Mutating a nanobody against a phage baseplate plug protein

The starting design was a nanobody of 120 residues, modelled against a phage baseplate plug family protein from Enterobacterales. It sat across several target strands and their neighbouring loops, with all three CDRs in contact. Plausible as they may be, the structures and binding effects described here were computed, never measured.

Target: MTSSVSRLPLTTENQEFDSSISGVTYKFRLLWRGEFWTLDMMDSSGDAIINGIPLVTGVDLLGQYAHLSLGFSLYVINSTGDDDPTDTTLGVTSNLYIVTE

Starting nanobody: EVQLAESGGGLVEPGGSLRLSCAASGRGFYIVVMGWGRQAPGKQRELVATIDIDGEDNYVDSVKGRFTISRDNAKNTVYLQMNSLKPEDTAVYYCNAKTIYRGSPYSESWGQGTQVTVSS

The predicted pose of the binder on its target:
């Protein structure tokens, strides 16, 4: 399969949702920590895969987890600048993108 | 790396319209956000409109309701329809792309620019 990019539709509130990526269902949880967002990723049963990933702009959020062989990458892109997402910009101008193989 | 080629600039009277186009070419990347910035004489370049791969657009207040950005993902091309042009819109307009390569930091590219002049 050629690569693709898609957006995870987020809001400016703490949230938890399921997403299917290449046929595998994951649970994601976004938590505002007062100055930055964190992302938790869980399997379909709710068991943790990775907790506490800081949402920072422009880097592969999963870059240090290549040993898990997940088959996708996650990026935050700010459409209007380079700032990291805040509690007013997540899902508005700072969006989370999935890159699949 | 991505190459950006703008077209469509020109001279137009106030109240007129122009349509800018920008084609992106290159290999080995995904273009997540495309957009247009502008730089008027003596001012810093500012992004005025952006559009992501899903068509989610964003505009600065000064162009809302007058400019429409659109994107053809199959052609890697972005368009800016500029209506109700004002002398204040006079600037060099630059195509912008934010691209990612899996496993690497993203990059941002700007085109060479196309002049838009709104004058009576």
């Amino acid at each position: 399969m050629t690569s693709s990019v898609s957006r995870l539709p987020l809001t400016t509130e703490n949230q938890e949702f399921d997403s299917s990526i290449s046929g595998v269902t994951y649970k994601f949880r976004l938590l505002w920590r007062g100055e930055f967002w964190t992302l938790d990723m869980m399997d379909s049963s709710g068991d943790a895969i990775i907790n506490g990933i800081p949402l920072v702009t422009g880097v592969d959020l999963l870059g240090q987890y290549a040993h898990l062989s997940l088959g996708f990458s996650l990026y935050v892109i700010n459409s209007t600048g380079d700032d990291d997402p805040t509690d007013t910009t997540l899902g508005v101008t700072s969006n989370l993108y999935i890159v699949t193989e | 790396e991505v190459q950006l080629a703008e077209s469509g600039g020109g001279l137009v009277e106030p109240g007129g319209s122009l349509r800018l186009s920008c084609a992106a070419s290159g290999r080995g990347f995904y273009i997540v956000v495309m957009g247009w910035g502008r730089q008027a004489p003596g001012k810093q370049r500012e992004l005025v409109a952006t559009i992501d791969i899903d068509g989610e657009d964003n505009y600065v207040d000064s162009v809302k309701g007058r400019f429409t950005i659109s994107r053809d993902n199959a052609k890697n091309t972005v368009y800016l329809q500029m209506n109700s042009l004002k002398p204040e819109d006079t600037a060099v307009y630059y195509c912008n792309a934010k691209t990612i390569y899996r496993g690497s930091p993203y990059s941002e590219s700007w085109g060479q620019g196309t002049q838009v002049t709104v004058s009576s």

Numbering is sequential along each chain, with no antibody scheme applied. In CDR1, Tyr30 and Val32 rested on the target's Val5, Tyr97 and Val99. In CDR2, Asp52 and Asp54 formed salt bridges with target Arg7. CDR3 lay over target Tyr75 and Ile77, its Lys98 reaching the backbone of target Asn78 and Gly81.

In the first step, the binder with I100Y and S104Y, both in CDR3, was predicted to underperform the starting design badly. Tyr100 still met target Tyr75 and Val99, but Tyr104 lost the serine's backbone hydrogen bond to Tyr75. The added rings may have crowded the loop, and the pair was dropped.

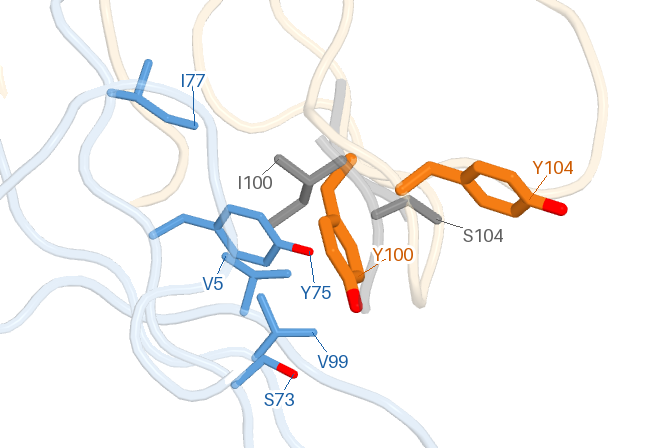
I100Y and S104Y near target Tyr75, Ile77 and Val99, with old side chains gray, new ones orange and target residues blue. Dashes in these pictures mark polar contacts in a single prediction; the text follows the consensus of the predictions, so the two can differ.

Carrying V33F and K98Y, the binder was expected to attach much less firmly. Val33 had rested against target Ser79, and Lys98 had hydrogen-bonded to the backbone nearby. The variant could not be placed reliably, so crowding of that target loop is only a guess.

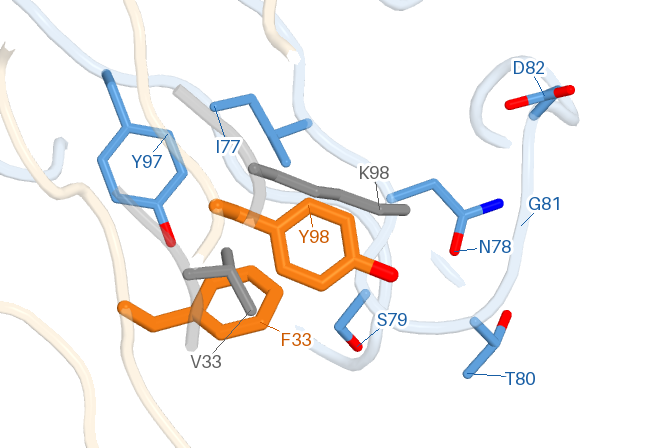
V33F and K98Y beside target Ile77, Asn78, Ser79 and Gly81.

With V33L and P105Q, the binder formed a far weaker modelled interaction than the best design so far. Leu33 kept the contact with target Ser79, while CDR3 position 105 went from grazing target Gly58 to grazing Tyr75. Binder Tyr106 lost its backbone hydrogen bond to Gly58, perhaps because the proline had helped shape the loop.

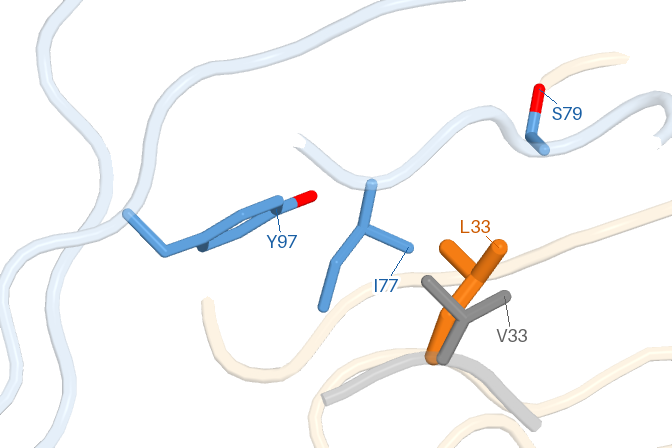
V33L with target Ile77, Ser79 and Tyr97.

Predicted binding under I100L was preserved. Leucine kept the isoleucine's contacts with target Tyr75 and Val99 and also touched Ile77. This hydrophobic patch seemed to accept either branched side chain, and with no clear gain, Ile100 stayed.

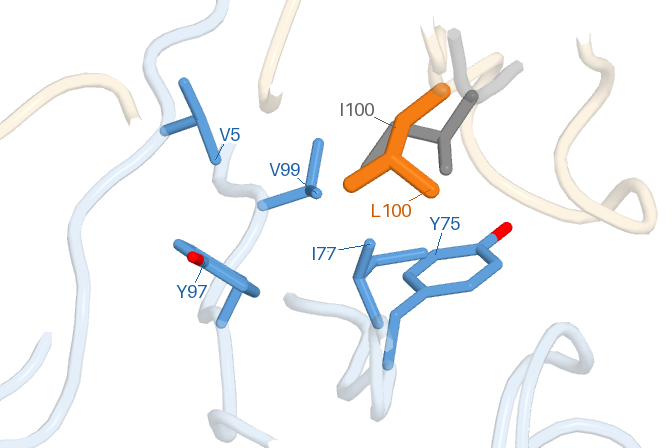
I100L among target Tyr75, Ile77 and Val99.

The binder with Y30K and V32K was predicted to fall far short of the best design so far. The original CDR1 residues had covered target Val5, Val99 and Tyr97, a largely nonpolar surface that probably suits charged side chains poorly. No dependable model of the complex emerged to check this.

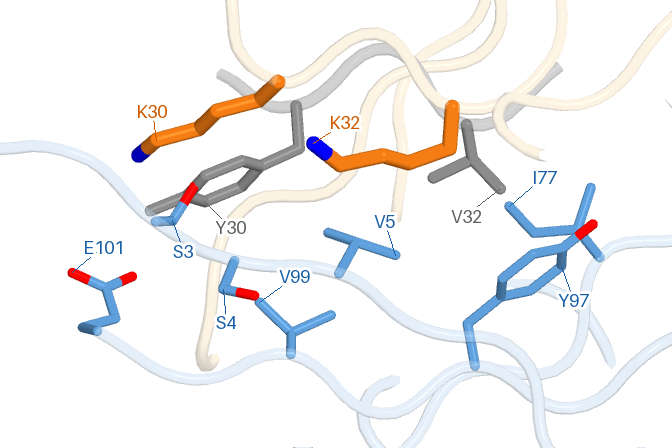
Y30K and V32K near target Val5, Tyr97 and Val99.

Carrying N58V and I100K, the binder was expected to hold the target much less firmly, and its position was uncertain. Asn58 in CDR2 had only brushed target Thr80 and Thr93. The lysine is the likelier culprit, since it brought a charge to the hydrophobic patch, but it was not tested alone.

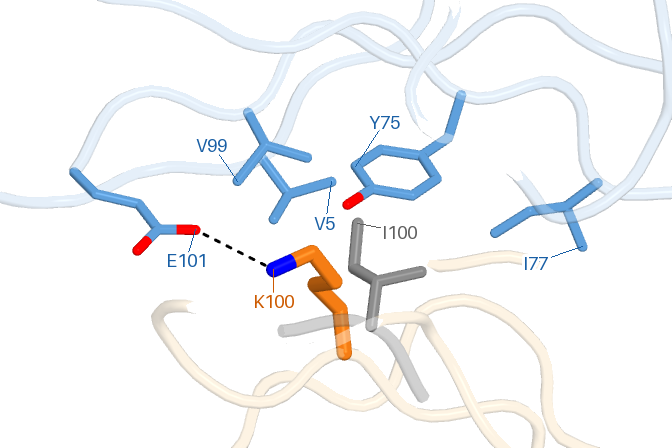
I100K with target Tyr75, Ile77 and Val99.

With R102F and Y106E in CDR3, the binder formed a stronger modelled interaction, and this became the best design so far. Phe102 gave up the arginine's salt bridge to target Glu101 and lay against target Gly71, Phe72, Ser73 and Glu101. Glu106 kept the backbone bond to target Gly58 but replaced a hydrogen bond to target Asp82 with a nearby like charge. Meanwhile, binder Lys98 gained a salt bridge to Asp82. Better packing and that new pairing may have outweighed the costs, though neither mutation can be credited alone.

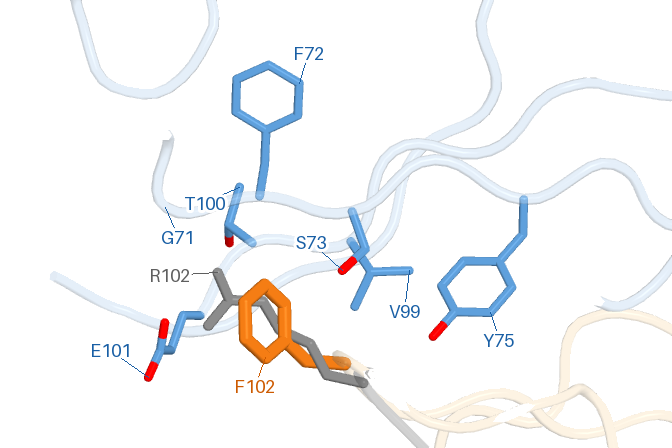
R102F beside target Gly71, Phe72, Ser73 and Glu101.

Predicted binding under I100R was severely impaired, and the variant found no trustworthy placement. Isoleucine had nestled among target Tyr75, Ile77 and Val99. As a lone mutation, this supported the inference that the patch tolerates a long, charged side chain poorly.

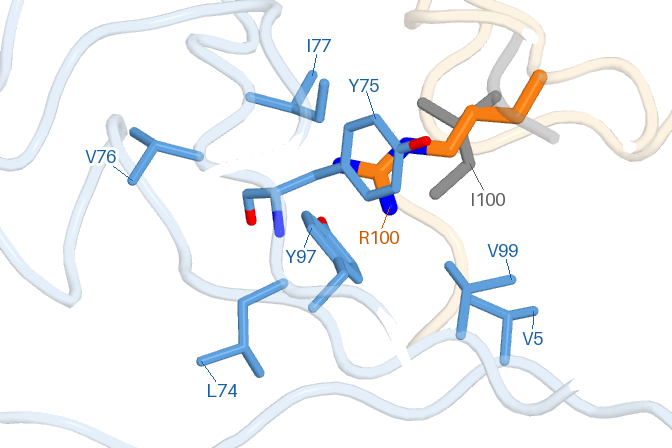
I100R laid onto the earlier design's pose, near target Tyr75, Ile77 and Val99.

The binder with Y30N and K98Q was predicted to trail the best design so far by a wide margin. Asn30 hydrogen-bonded to target Ser3 and touched Val5, but covered less surface than tyrosine. Gln98 lost the bonds to the backbone of target Asn78 and Gly81 and the salt bridge to Asp82. Shorter and neutral, it seemed unable to do the lysine's job.

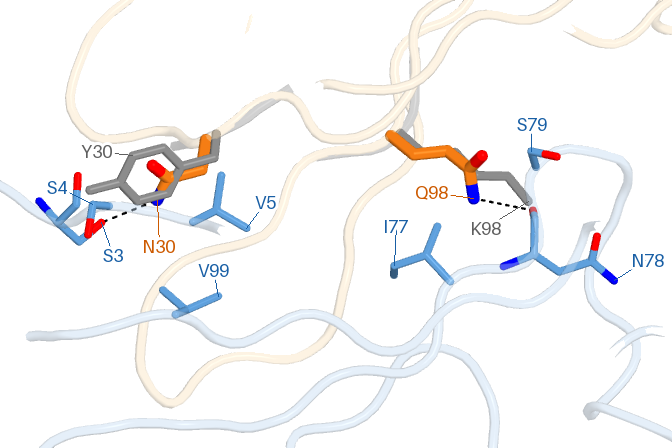
Y30N and K98Q with target Ser3, Val5, Ile77 and Asn78.

Carrying D52E and F102I, the binder was expected to attach less firmly. The longer Glu52 traded its salt bridge with target Arg7 for hydrogen bonds to target Asn95 and Tyr97, while binder Glu56 took up pairing with Arg7. Ile102 left the phenylalanine's contacts for target Val99. Either shift could have been the cost.

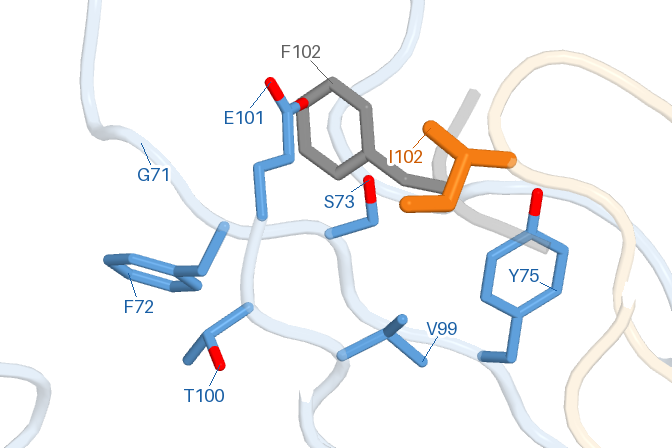
F102I near target Phe72, Ser73, Val99 and Glu101.

With T50D in CDR2, the binder formed a weaker modelled interaction than the best design so far. Aspartate added a hydrogen bond to target Ser79, which threonine had simply touched, while binder Asp54 lost its salt bridge to target Arg7. The new bond may not have repaid the cost of taking a charge out of water.

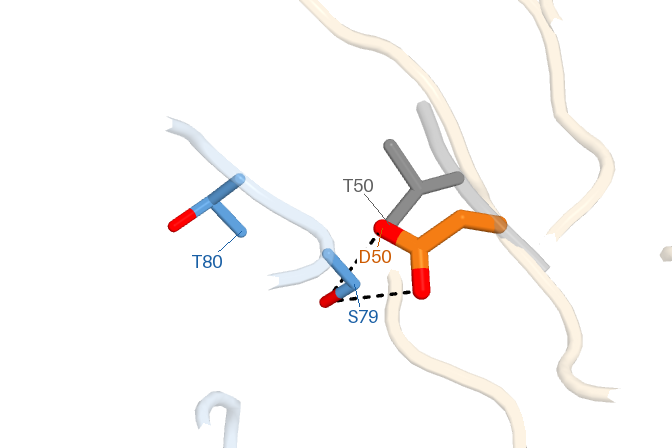
T50D beside target Ser79 and Thr80.

Predicted binding under I100F was greatly impaired. Phenylalanine touched target Tyr75, Ile77 and Val99 just as isoleucine had, so those contacts do not explain the drop. A rigid ring may simply have fitted the patch less well.

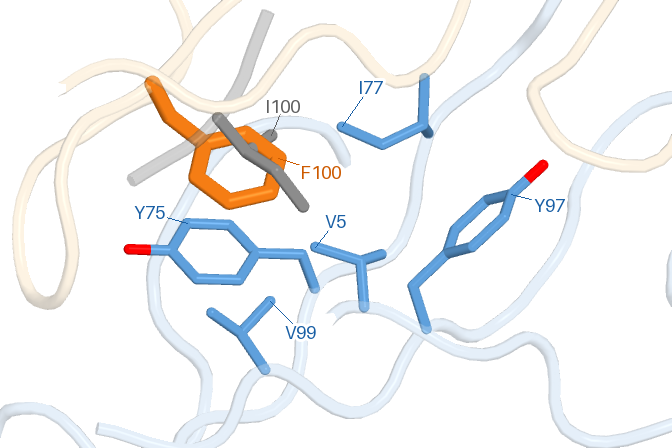
I100F among target Tyr75, Ile77 and Val99.

The binder with E56Q was predicted to outbind the best design so far, and took its place. Glu56 in CDR2 had only skimmed target Arg7. Gln56 settled against it and hydrogen-bonded to target Asn95 and the backbone of Gly91. An amide can donate hydrogen bonds where a carboxylate cannot, which probably helped. Binder Asp52 also regained a bond to target Tyr97, and Asp54 swapped its salt bridge for a bond to the Arg7 backbone.

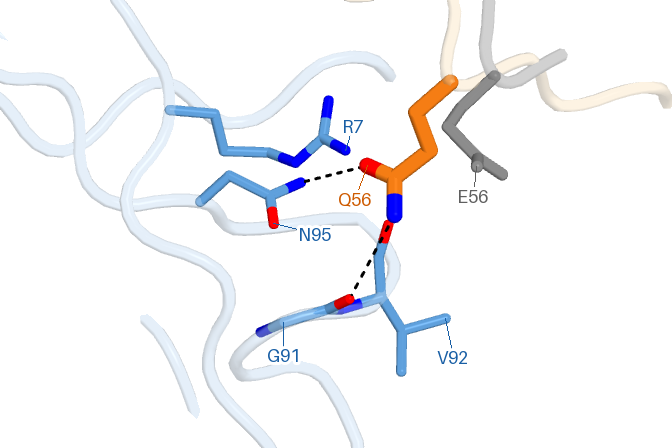
E56Q with target Arg7, Gly91 and Asn95.

Carrying Y30H and I31F in CDR1, the binder was expected to attach more firmly, and both mutations were kept. His30 let go of target Val99, stayed on Ser4 and Val5, and hydrogen-bonded to Ser3, while binder Val32 gained contact with Val5. Position 31 made no lasting target contact before or after. The smaller polar ring may suit these serines, but an indirect effect of Phe31 on the loop cannot be excluded.

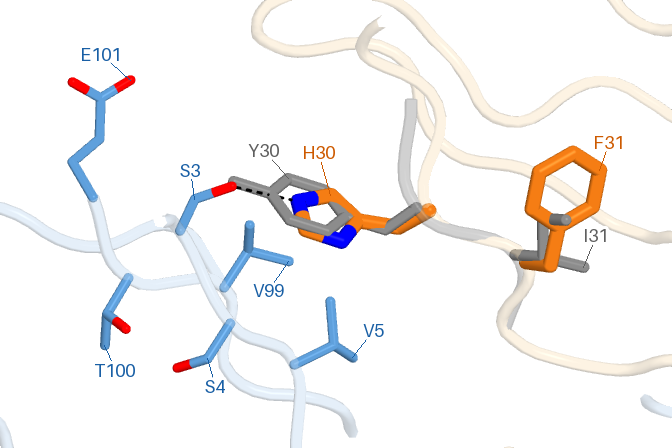
Y30H and I31F near target Ser3, Ser4, Val5 and Val99.

With V33S and D54E, the binder formed a far weaker modelled interaction than the best design so far. Ser33 lost most of the valine's contact with target Ser79. Glu54 still touched target Arg7 but no longer bonded to its backbone, and binder Gln56 lost its bond to target Asn95. Both sites seemed sensitive to side-chain size, though their effects cannot be separated.

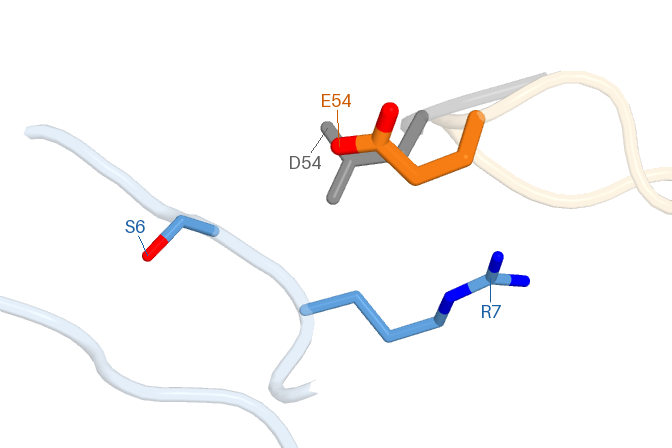
D54E beside target Ser6 and Arg7.

Predicted binding under I100L and S104E was preserved, and the design stayed as it was. Leu100 touched target Tyr75 and Ile77 as isoleucine had. Position 104 bonded to Tyr75 through its own backbone, which probably explains why glutamate could stand in for serine.

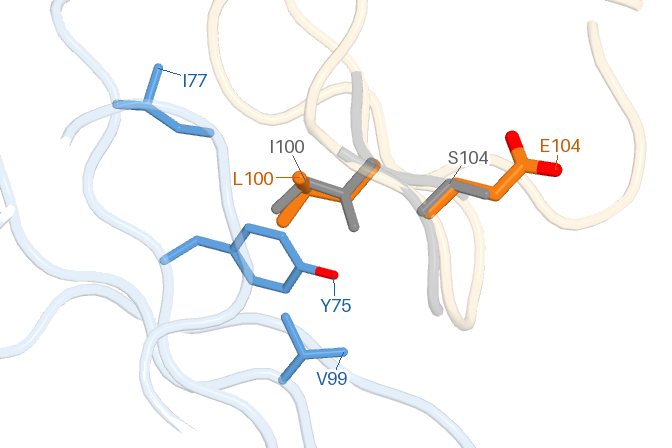
I100L and S104E with target Tyr75, Ile77 and Val99.

The binder with F102N and S104T was predicted to match the best design so far, and did not replace it. Thr104 retained the backbone bond to target Tyr75. Phe102 had by now been touching only target Glu101, and Asn102 made no persistent contact, suggesting that the ring contributed little in this design.

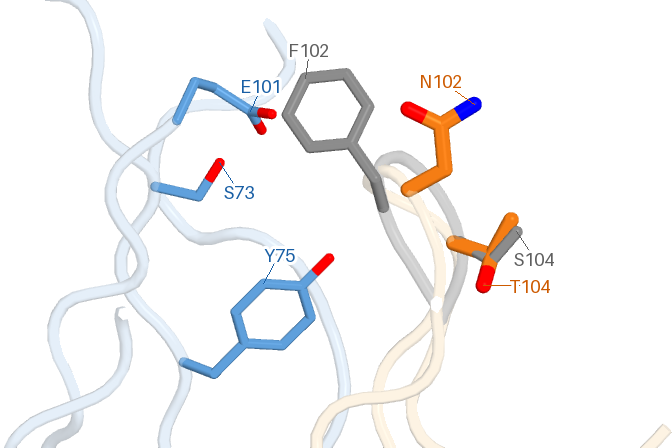
F102N and S104T near target Ser73, Tyr75 and Glu101.

Carrying I100F and S104G, the binder was expected to attach less firmly. Gly104 kept the backbone bond to target Tyr75, while Phe100 stayed on Tyr75 but shifted from target Ile77 to Val99. This fitted the earlier result for phenylalanine alone, although glycine may also have loosened the loop.

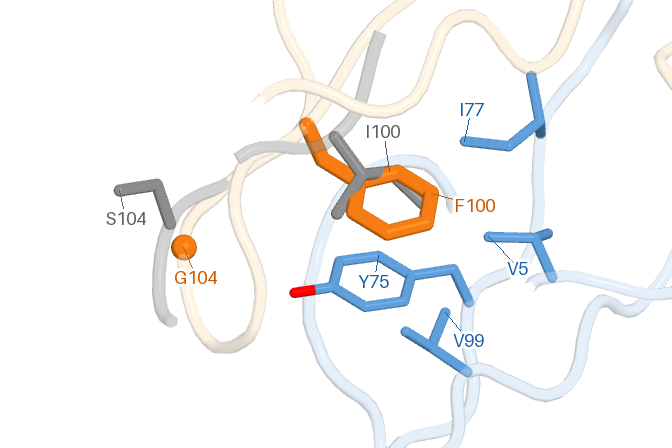
I100F and S104G with target Tyr75, Ile77 and Val99.

With Q56R and K98Y, the binder formed a much weaker modelled interaction than the best design so far. Arg56 kept the glutamine's hydrogen bonds but placed a positive charge beside target Arg7. Tyr98 still touched target Ile77, yet lost the lysine's backbone partners and its salt bridge to target Asp82. Either change could account for the decline.

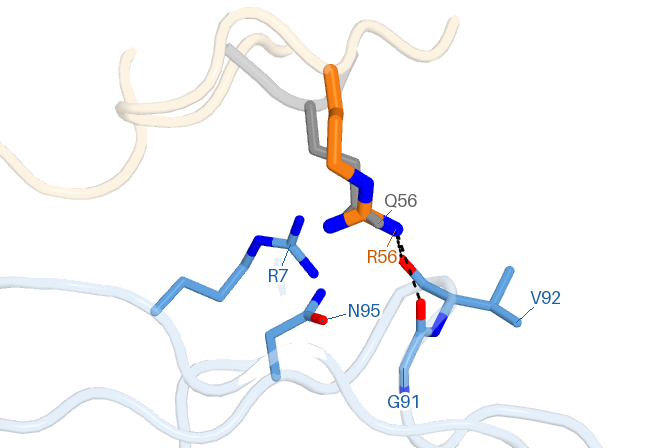
Q56R beside target Arg7, Gly91, Val92 and Asn95.

The best design overall carried Y30H, I31F, E56Q, R102F and Y106E. It was predicted to bind far better than the starting design, with a confidently modelled interface.

Final nanobody: EVQLAESGGGLVEPGGSLRLSCAASGRGFHFVVMGWGRQAPGKQRELVATIDIDGQDNYVDSVKGRFTISRDNAKNTVYLQMNSLKPEDTAVYYCNAKTIYFGSPESESWGQGTQVTVSS

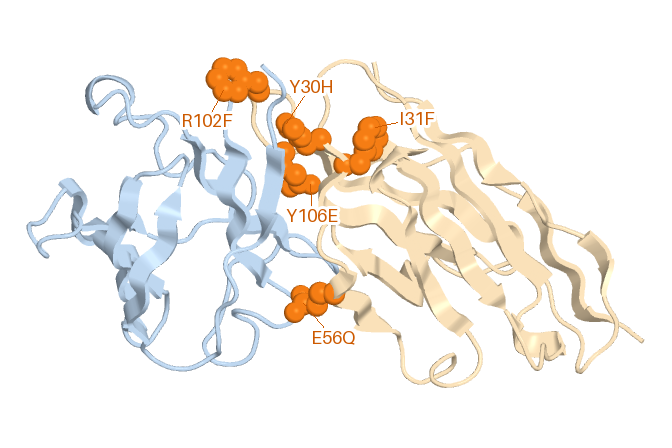
The whole final complex, with the target pale blue, the binder pale orange and the side chains that differ from the start as orange spheres.

The predictions favor a branched, nonpolar side chain at binder position 100, either isoleucine or leucine, against target Tyr75 and Ile77. Every variant with a ring or a positive charge there fared worse. They also favor lysine at position 98, where it can reach the backbone of target Asn78 and Gly81 and pair with Asp82, although its replacements always came with another mutation.

Around target Arg7, the predictions favor short aspartates at binder positions 52 and 54 and a neutral glutamine at 56 that bonds to target Gly91 and Asn95. In CDR1, they favor His30, tested together with Phe31, by the target's N-terminal serines, and valines at 32 and 33 against target Tyr97 and Ser79. Binder positions 104 and 106 hold target Tyr75 and Gly58 through backbone bonds, and 102 and 104 appear to allow some variety. The changes the predictions warn against are charge on the nonpolar surfaces, an acid at binder position 50 and, more tentatively, extra bulk beside target Ser79 or a positive charge next to target Arg7.